Antibody replacements against an anti-sigma factor antagonist

The target is the anti-sigma factor antagonist from an Anaerolineales bacterium.

Target sequence: MDIQIKQIDNIIIAHISGELNQKTSPALQERLIPLIQPDCKILLEMSNLSSLSSAGLRILLLLYRQINAGQGQVVLAGLTEMVEDTMSITGFLTFFTAYKTLDEGIAALRHNLIT

Starting antibody Fv, numbered sequentially along each chain: VH: QVQLPESGPRLVKPSETLSLTCSVSGESISSSLSYWTWIRQHPGKGLEWIGNINDEELAIYSPSLKTRLTISIDTSKNQFYLRLNSATAADTAVYYCARLDNSYDSRGGLYFYMDVWGQGTTVTVSS VL: DIVMTQSPLSLPVTPGEPASISCRSSQSVLSKFGRNYLDWYLQKPGQSPQLLIYLASNRFSGVPDRFSGSGSGTYFTLKISRVEAEDVGVYYCMQVIDAQRTFGQGTKVEIK

Co-folded model of the target and the binder:
């Protein structure tokens, strides 16, 4: 699993590639938890995520709860059909807004700044 | 072997809260990434899914019940619960709990199925 | 709301003969990933339901090979190639869309 962190304005973009499972989830947690700050804006770019296990879903829910507790926002972008299917049938899409592209996700996070 | 006995009052008065417990034995409720499910069966009728919860407290509810429904979980007691407010005679049913377990297909896709069911408990809502 | 319609609702059978049950959904249960989220359950008299078939066509562990599921999208069939006395009970199809689950009305299979 590879994680590339980039920042555009006040938006943190995490490019996640490979597999997210029990073996790889601790690395994701170690990289992203320290970035969670009050009012943070985080985009998870997942177009190169090839598989998502139940352990991976658990880590995504943990991240969501910590970001939301600090009044932050997290969105997803570029879900593959397999990953989208998994998140749909587990109800995870009730917590995460998923955008088709990275640019749509960035635009969505920027618009919430103009209120 | 995993078992899911249901328990709670067999008689509930109209407008009161219907409360049930599912006790999980034979595995830890938090050791797998399963969902824990409530299903009911009205007298002489078919099965109706109520909702499910995982050990991270992600709950999904039937749209028809969601305004009255709470499903909760206590991993330290190895139990999950059904709470249905404002009970009516239409809530009279046999209530089952079930494990919604998961596996992977050959393409690595995750899927879910209800593989273990409780024995069921009858709840009557009447004056 | 998704409606799952089973046919027939009552199915008297003679042991040793085949049986077939259909299930129609008001929306496609075929995902973009190419999976049909349609399961079959059997509730034997006096028992809790048990899983027979998941993802339209996969037999659950311990289910005899006389049971088979087929279909895609909105129309599904459960077949029993040679009915046995232990196969009596109520058969349910169930769909999953957006993590929500809907059962069909049930098909009561009994020996004539």

All structures and effects on binding here are computed predictions, plausible perhaps, but not measured.

1. Q: What does light-chain F33->P do to the predicted strength of the complex? A: Nothing notable, so the starting design stays. Proline rests against target E81, M82 and D85 just as phenylalanine does, which suggests that this CDR-L1 position does not need an aromatic ring.

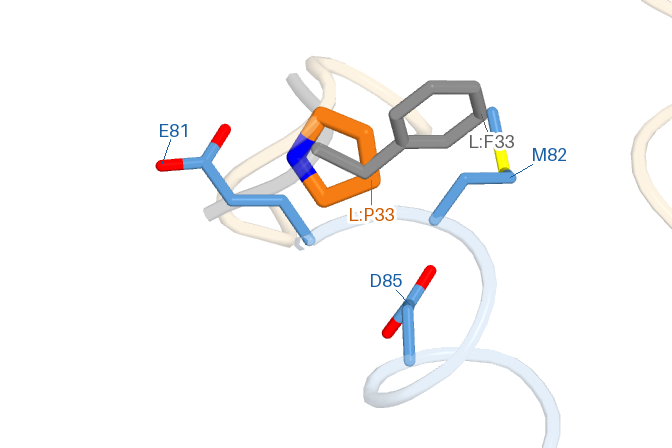
Light-chain F33->P beside target E81, M82 and D85, with the old side chain gray, the new one orange and target residues blue. Each close-up shows one of several predicted models, with close polar atoms joined by dashes; a bond that most other predictions lack is treated as absent in the text.

2. Q: With heavy-chain Y104->R and light-chain A99->R, would the modelled binder hold on more firmly? A: No, about as firmly as before, and neither is kept. In CDR-H3, R104 trades contacts with target S53 and S54 for a hydrogen bond to the L52 backbone. In CDR-L3, R99 reaches target G91 but loses T90 and the backbone hydrogen bond with S88. Gains and losses may roughly cancel.

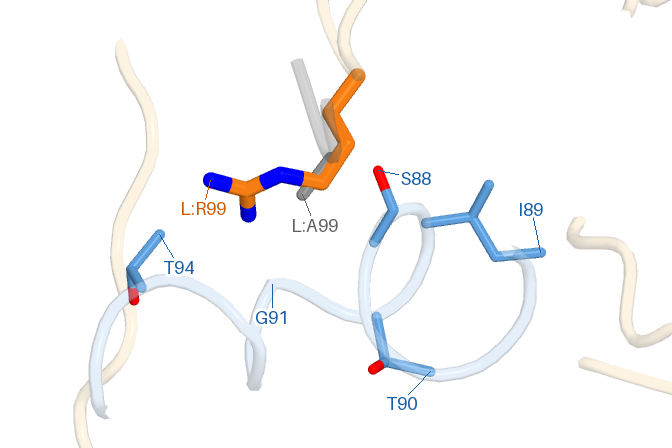
Light-chain A99->R beside target S88, I89, T90 and G91.

3. Q: What is the expected effect of heavy-chain L110->F with light-chain Y37->F? A: Binding is expected to diminish, and both are dropped. Heavy-chain F110 keeps target S54 and T86 and adds T90. Light-chain F37 still lies against target D85 and I89 but lacks the hydroxyl that bonds to D85. That loss is a plausible cause, though the bulkier F110 could also contribute.

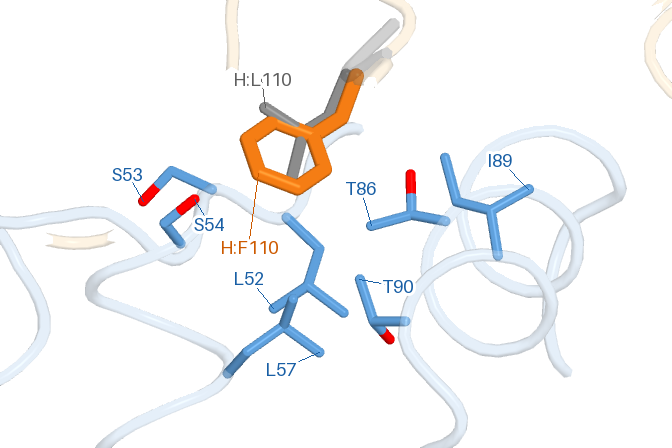
Heavy-chain L110->F beside target S54, T86 and T90.

4. Q: What do heavy-chain Y104->R and light-chain F33->Y do to the complex? A: Its predicted strength hardly changes, and neither is retained. R104 stays against target S53 and hydrogen-bonds to S51 instead of the S54 backbone. Light-chain Y33 covers the same target residues as phenylalanine, with no new bond from its hydroxyl.

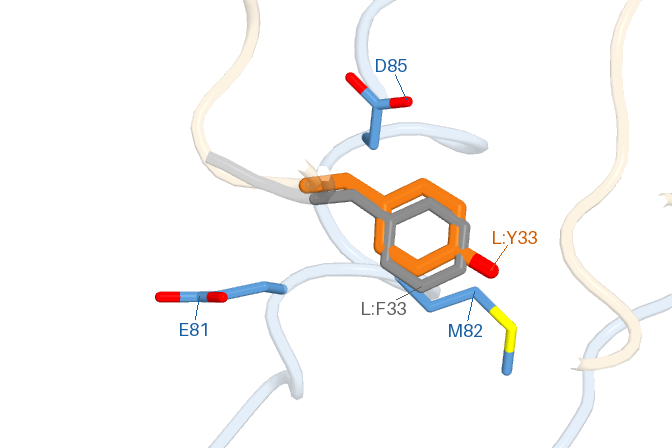
Light-chain F33->Y beside target E81, M82 and D85.

5. Q: Would heavy-chain Y35->R and Y104->F, with light-chain Y37->E, give a firmer hold? A: No, the predicted hold is far weaker, and the mutant is discarded. It cannot be placed reliably on the target, so its contacts are unknown. The original tyrosines hydrogen-bond to the target's T90 backbone, S54 backbone and D85, respectively. Glutamate might repel D85, but no single replacement can be blamed.

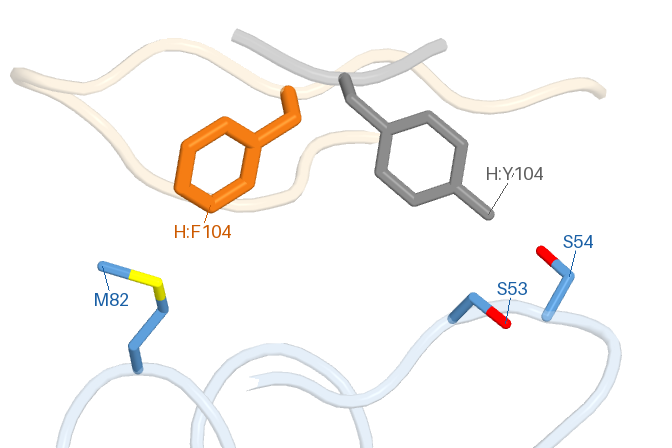
Heavy-chain Y104->F beside target S53, S54 and M82.

6. Q: How are heavy-chain D55->L and L110->Y expected to affect binding? A: They are expected to diminish it greatly, and are dropped. Uncharged leucine in CDR-H2 cannot reproduce the salt bridge from D55 to target R58, and only grazes that residue. Y110 meets target S53 in place of S54 and T86. Either the lost charge pair or the altered CDR-H3 packing could be responsible.

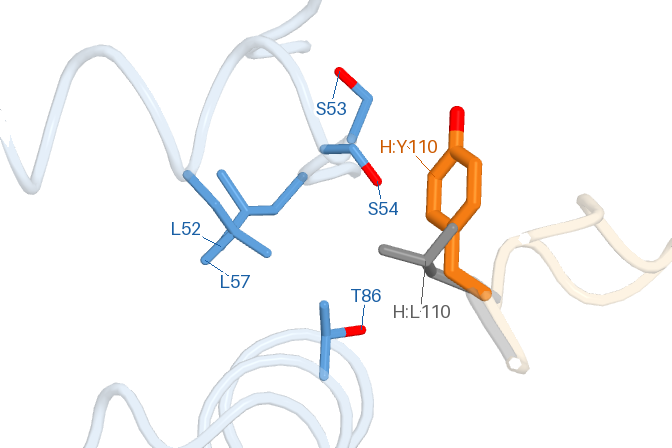
Heavy-chain L110->Y beside target S53, S54 and T86.

7. Q: What do heavy-chain G108->F and light-chain S31->R and A99->L do to the modelled complex? A: They weaken it severely, and none is kept. Beforehand, G108 just brushes target M82, S31 hydrogen-bonds to target D85, and A99 sits against target S88, I89 and T90. Larger side chains may crowd these sites, but the mutant's position is too uncertain to show this.

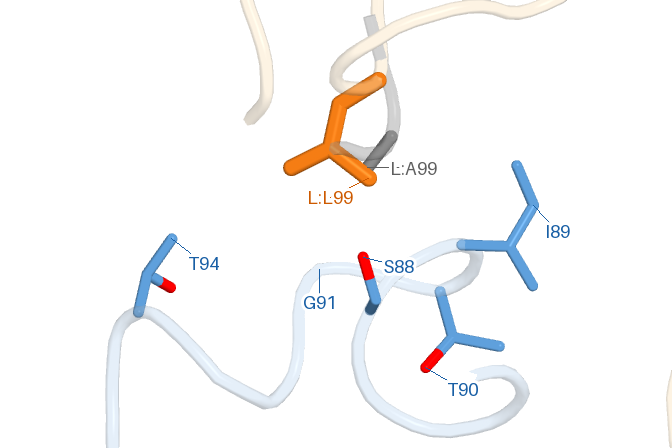
Light-chain A99->L beside target S88, I89 and T90.

8. Q: Would the binder grip more firmly with heavy-chain L58->F? A: Yes, it is predicted to, and this becomes the best design so far. Leucine at this CDR-H2 position touches target F92 and F95, while phenylalanine also reaches L61 and G91. The broader ring probably fills this hydrophobic, partly aromatic patch more completely. Nearby, heavy-chain E57 gains a salt bridge with target R65.

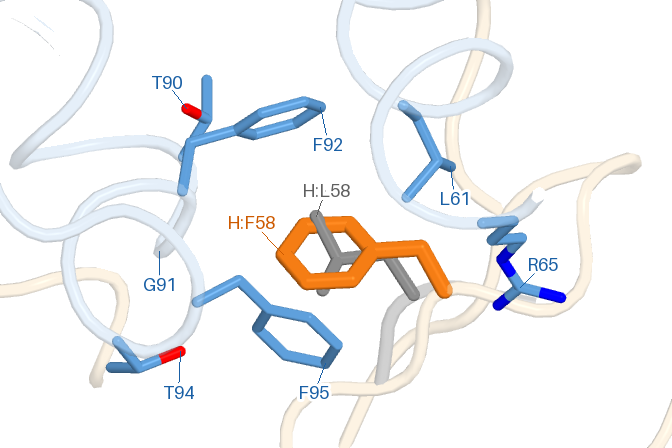
Heavy-chain L58->F beside target L61, G91, F92 and F95.

9. Q: What is the expected effect of heavy-chain F112->S with light-chain F33->Y? A: Binding is expected to diminish relative to the best design so far, and both are dropped. F112 in CDR-H3 presses against target T90, whereas serine merely skims I89. Y33 loses contact with target D85, and the salt bridge from heavy-chain E57 disappears. Since mutant 4 tolerates F33->Y, lost hydrophobic bulk at 112 is the likelier cause.

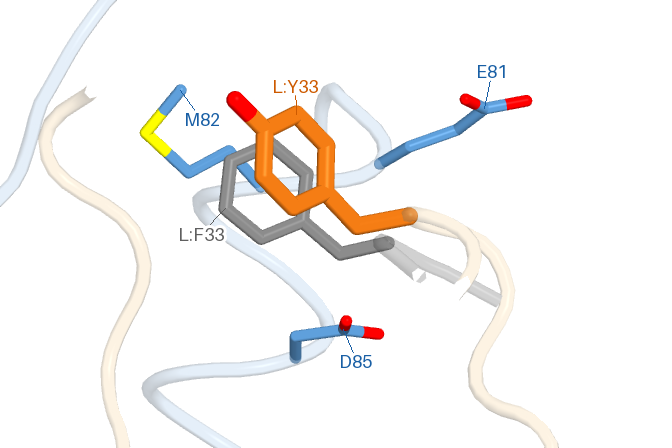
Light-chain F33->Y beside target E81, M82 and D85.

10. Q: What do light-chain F33->S and D98->N do to the predicted strength of the complex? A: They strengthen it, and both are carried forward. S33 stays against target E81 and M82 and now hydrogen-bonds to D85, while N98 preserves the bond to target S88. Heavy-chain R107 and light-chain K32 and V96 gain contacts, although light-chain R35 loses a salt bridge with target D85. A small hydrogen-bond donor and less negative charge may both suit this acidic helix, but their contributions cannot be separated.

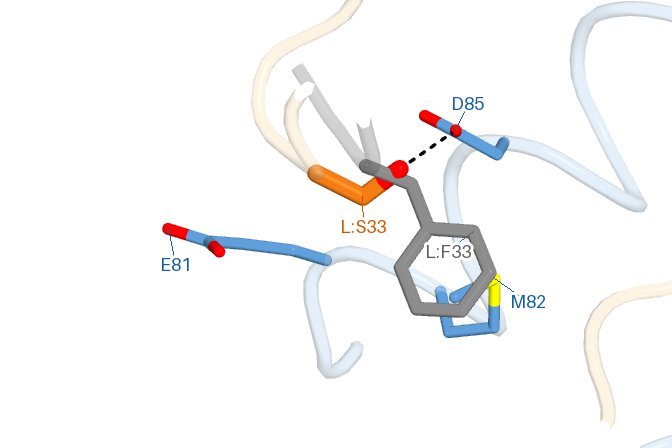
Light-chain F33->S beside target E81, M82 and D85.

11. Q: Would light-chain N98->H tighten the hold? A: No, the predicted hold is about the same, so N98 stays. Histidine also hydrogen-bonds to target S88, while some packing elsewhere is lost and light-chain I97 gains a backbone bond to that serine. The position seems to accept various polar side chains.

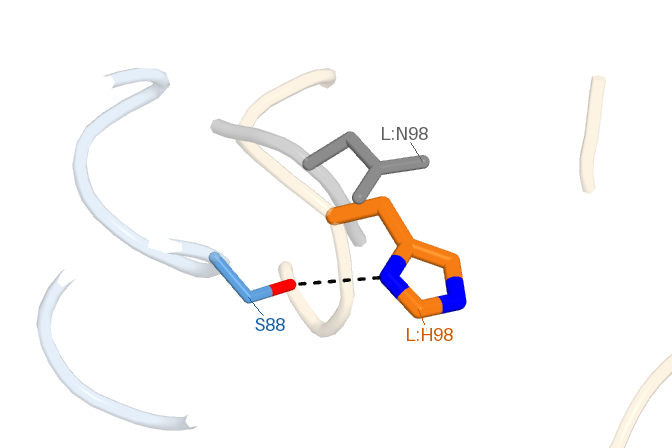
Light-chain N98->H beside target S88.

12. Q: How are heavy-chain N102->T, Y111->R and F112->L expected to affect binding? A: No real effect is expected, and none is kept. T102 loses the hydrogen bond to target S54, and position 111 has little contact before or after. L112 lies against target I89 and T90 as phenylalanine does, so leucine may supply the hydrophobic surface that serine lacks in mutant 9.

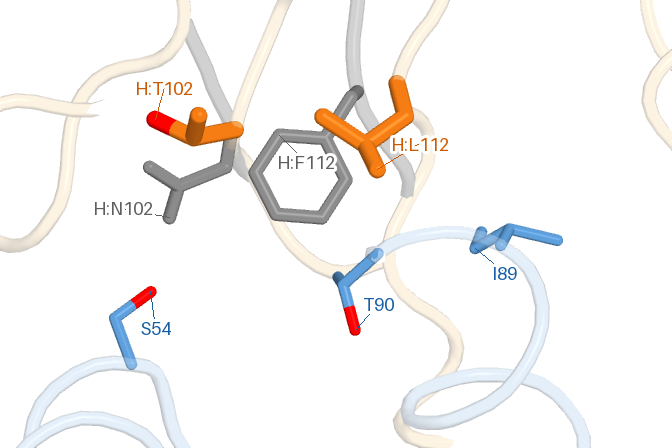
Heavy-chain F112->L and N102->T beside target S54, I89 and T90.

13. Q: What does heavy-chain Y104->N do to the computed strength of the complex? A: Nothing notable, and Y104 remains. Asparagine maintains the contact with target S53. Together with the arginine in mutants 2 and 4, this suggests that the ring is dispensable.

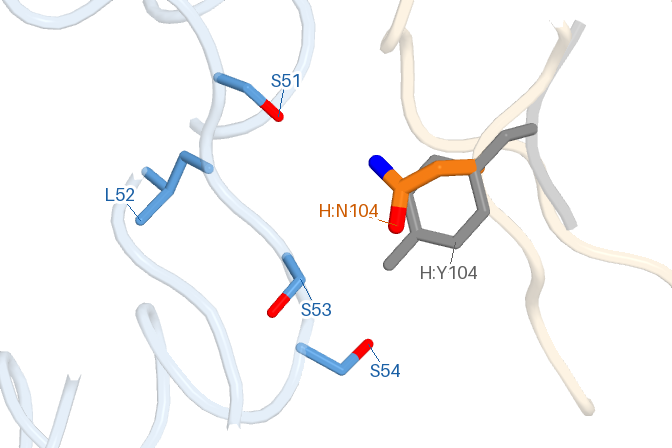
Heavy-chain Y104->N beside target S51, L52, S53 and S54.

14. Q: With heavy-chain L33->Y and E56->L and light-chain F60->Y, would the binder hold on more firmly? A: Yes, a firmer hold is predicted, and all three join the best design so far. In CDR-H1, Y33 extends from target S54 to A55 and R58. L56 gives up a salt bridge with target R58, but still leans on R58 and L61, adds L62 and keeps its backbone bond to R65. Light-chain position 60 makes no lasting contact either way. Broader heavy-chain packing is a reasonable explanation, though no replacement is tested alone.

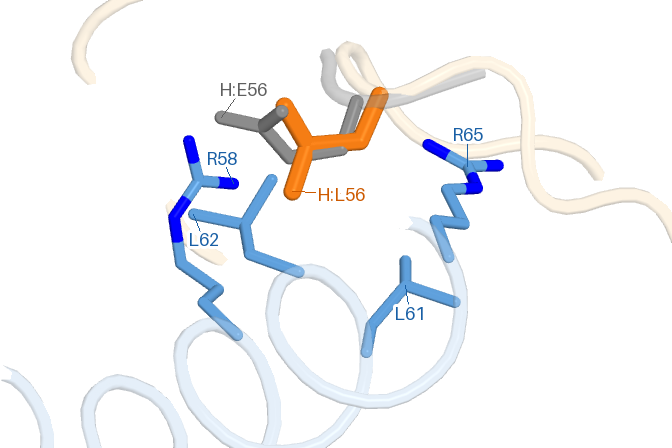
Heavy-chain E56->L beside target R58, L61, L62 and R65.

15. Q: What is the expected effect of heavy-chain S103->P? A: Binding is expected to diminish, so S103 stays. Neither residue steadily touches the target, but neighbouring Y104 loses its contact with target S53 and its bond to the S54 backbone. Proline restricts the backbone and may reshape CDR-H3.

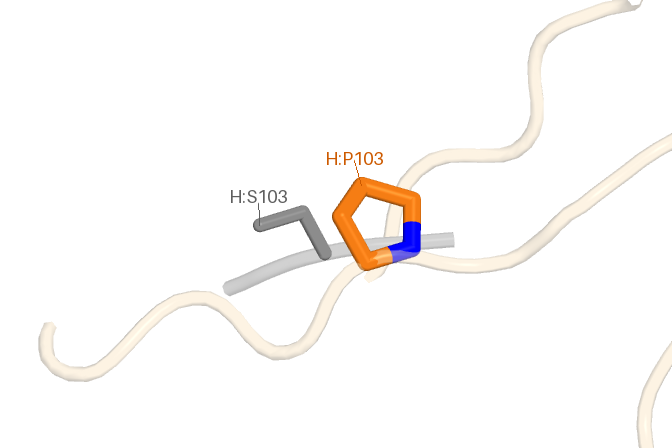
Heavy-chain S103->P, with no target residue near enough to be drawn.

The best design overall is mutant 14, predicted to bind far better than the start. It carries heavy-chain L33->Y, E56->L and L58->F, and light-chain F33->S, F60->Y and D98->N.

Final sequence: VH: QVQLPESGPRLVKPSETLSLTCSVSGESISSSYSYWTWIRQHPGKGLEWIGNINDLEFAIYSPSLKTRLTISIDTSKNQFYLRLNSATAADTAVYYCARLDNSYDSRGGLYFYMDVWGQGTTVTVSS VL: DIVMTQSPLSLPVTPGEPASISCRSSQSVLSKSGRNYLDWYLQKPGQSPQLLIYLASNRYSGVPDRFSGSGSGTYFTLKISRVEAEDVGVYYCMQVINAQRTFGQGTKVEIK

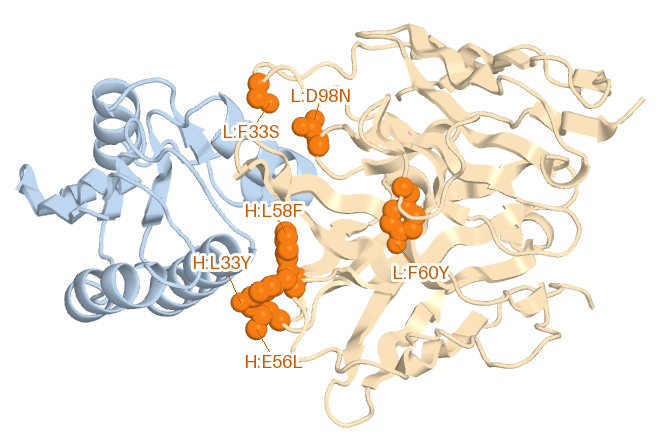
The whole final complex, with the target pale blue, the binder pale orange and side chains that differ from the start as orange spheres.

The predictions favor broad hydrophobic packing from the heavy chain, most clearly phenylalanine at 58 against target L61, G91, F92 and F95. Around target R58, they favor heavy-chain Y33 and L56 together, with D55 retained as a charge partner. Along target T86, I89 and T90, they favor keeping heavy-chain L110 and a hydrophobic residue, phenylalanine or leucine, at 112.

From the light chain, they favor hydroxyl donors to target D85 at S31, S33 and Y37, and a polar residue at 98 for target S88. They argue against proline at heavy-chain 103. Less certainly, because these replacements come in groups, they also argue against losing the heavy-chain D55 charge or the light-chain Y37 hydroxyl, placing an aromatic ring at heavy-chain 110 or serine at 112, and enlarging several small interface residues at once.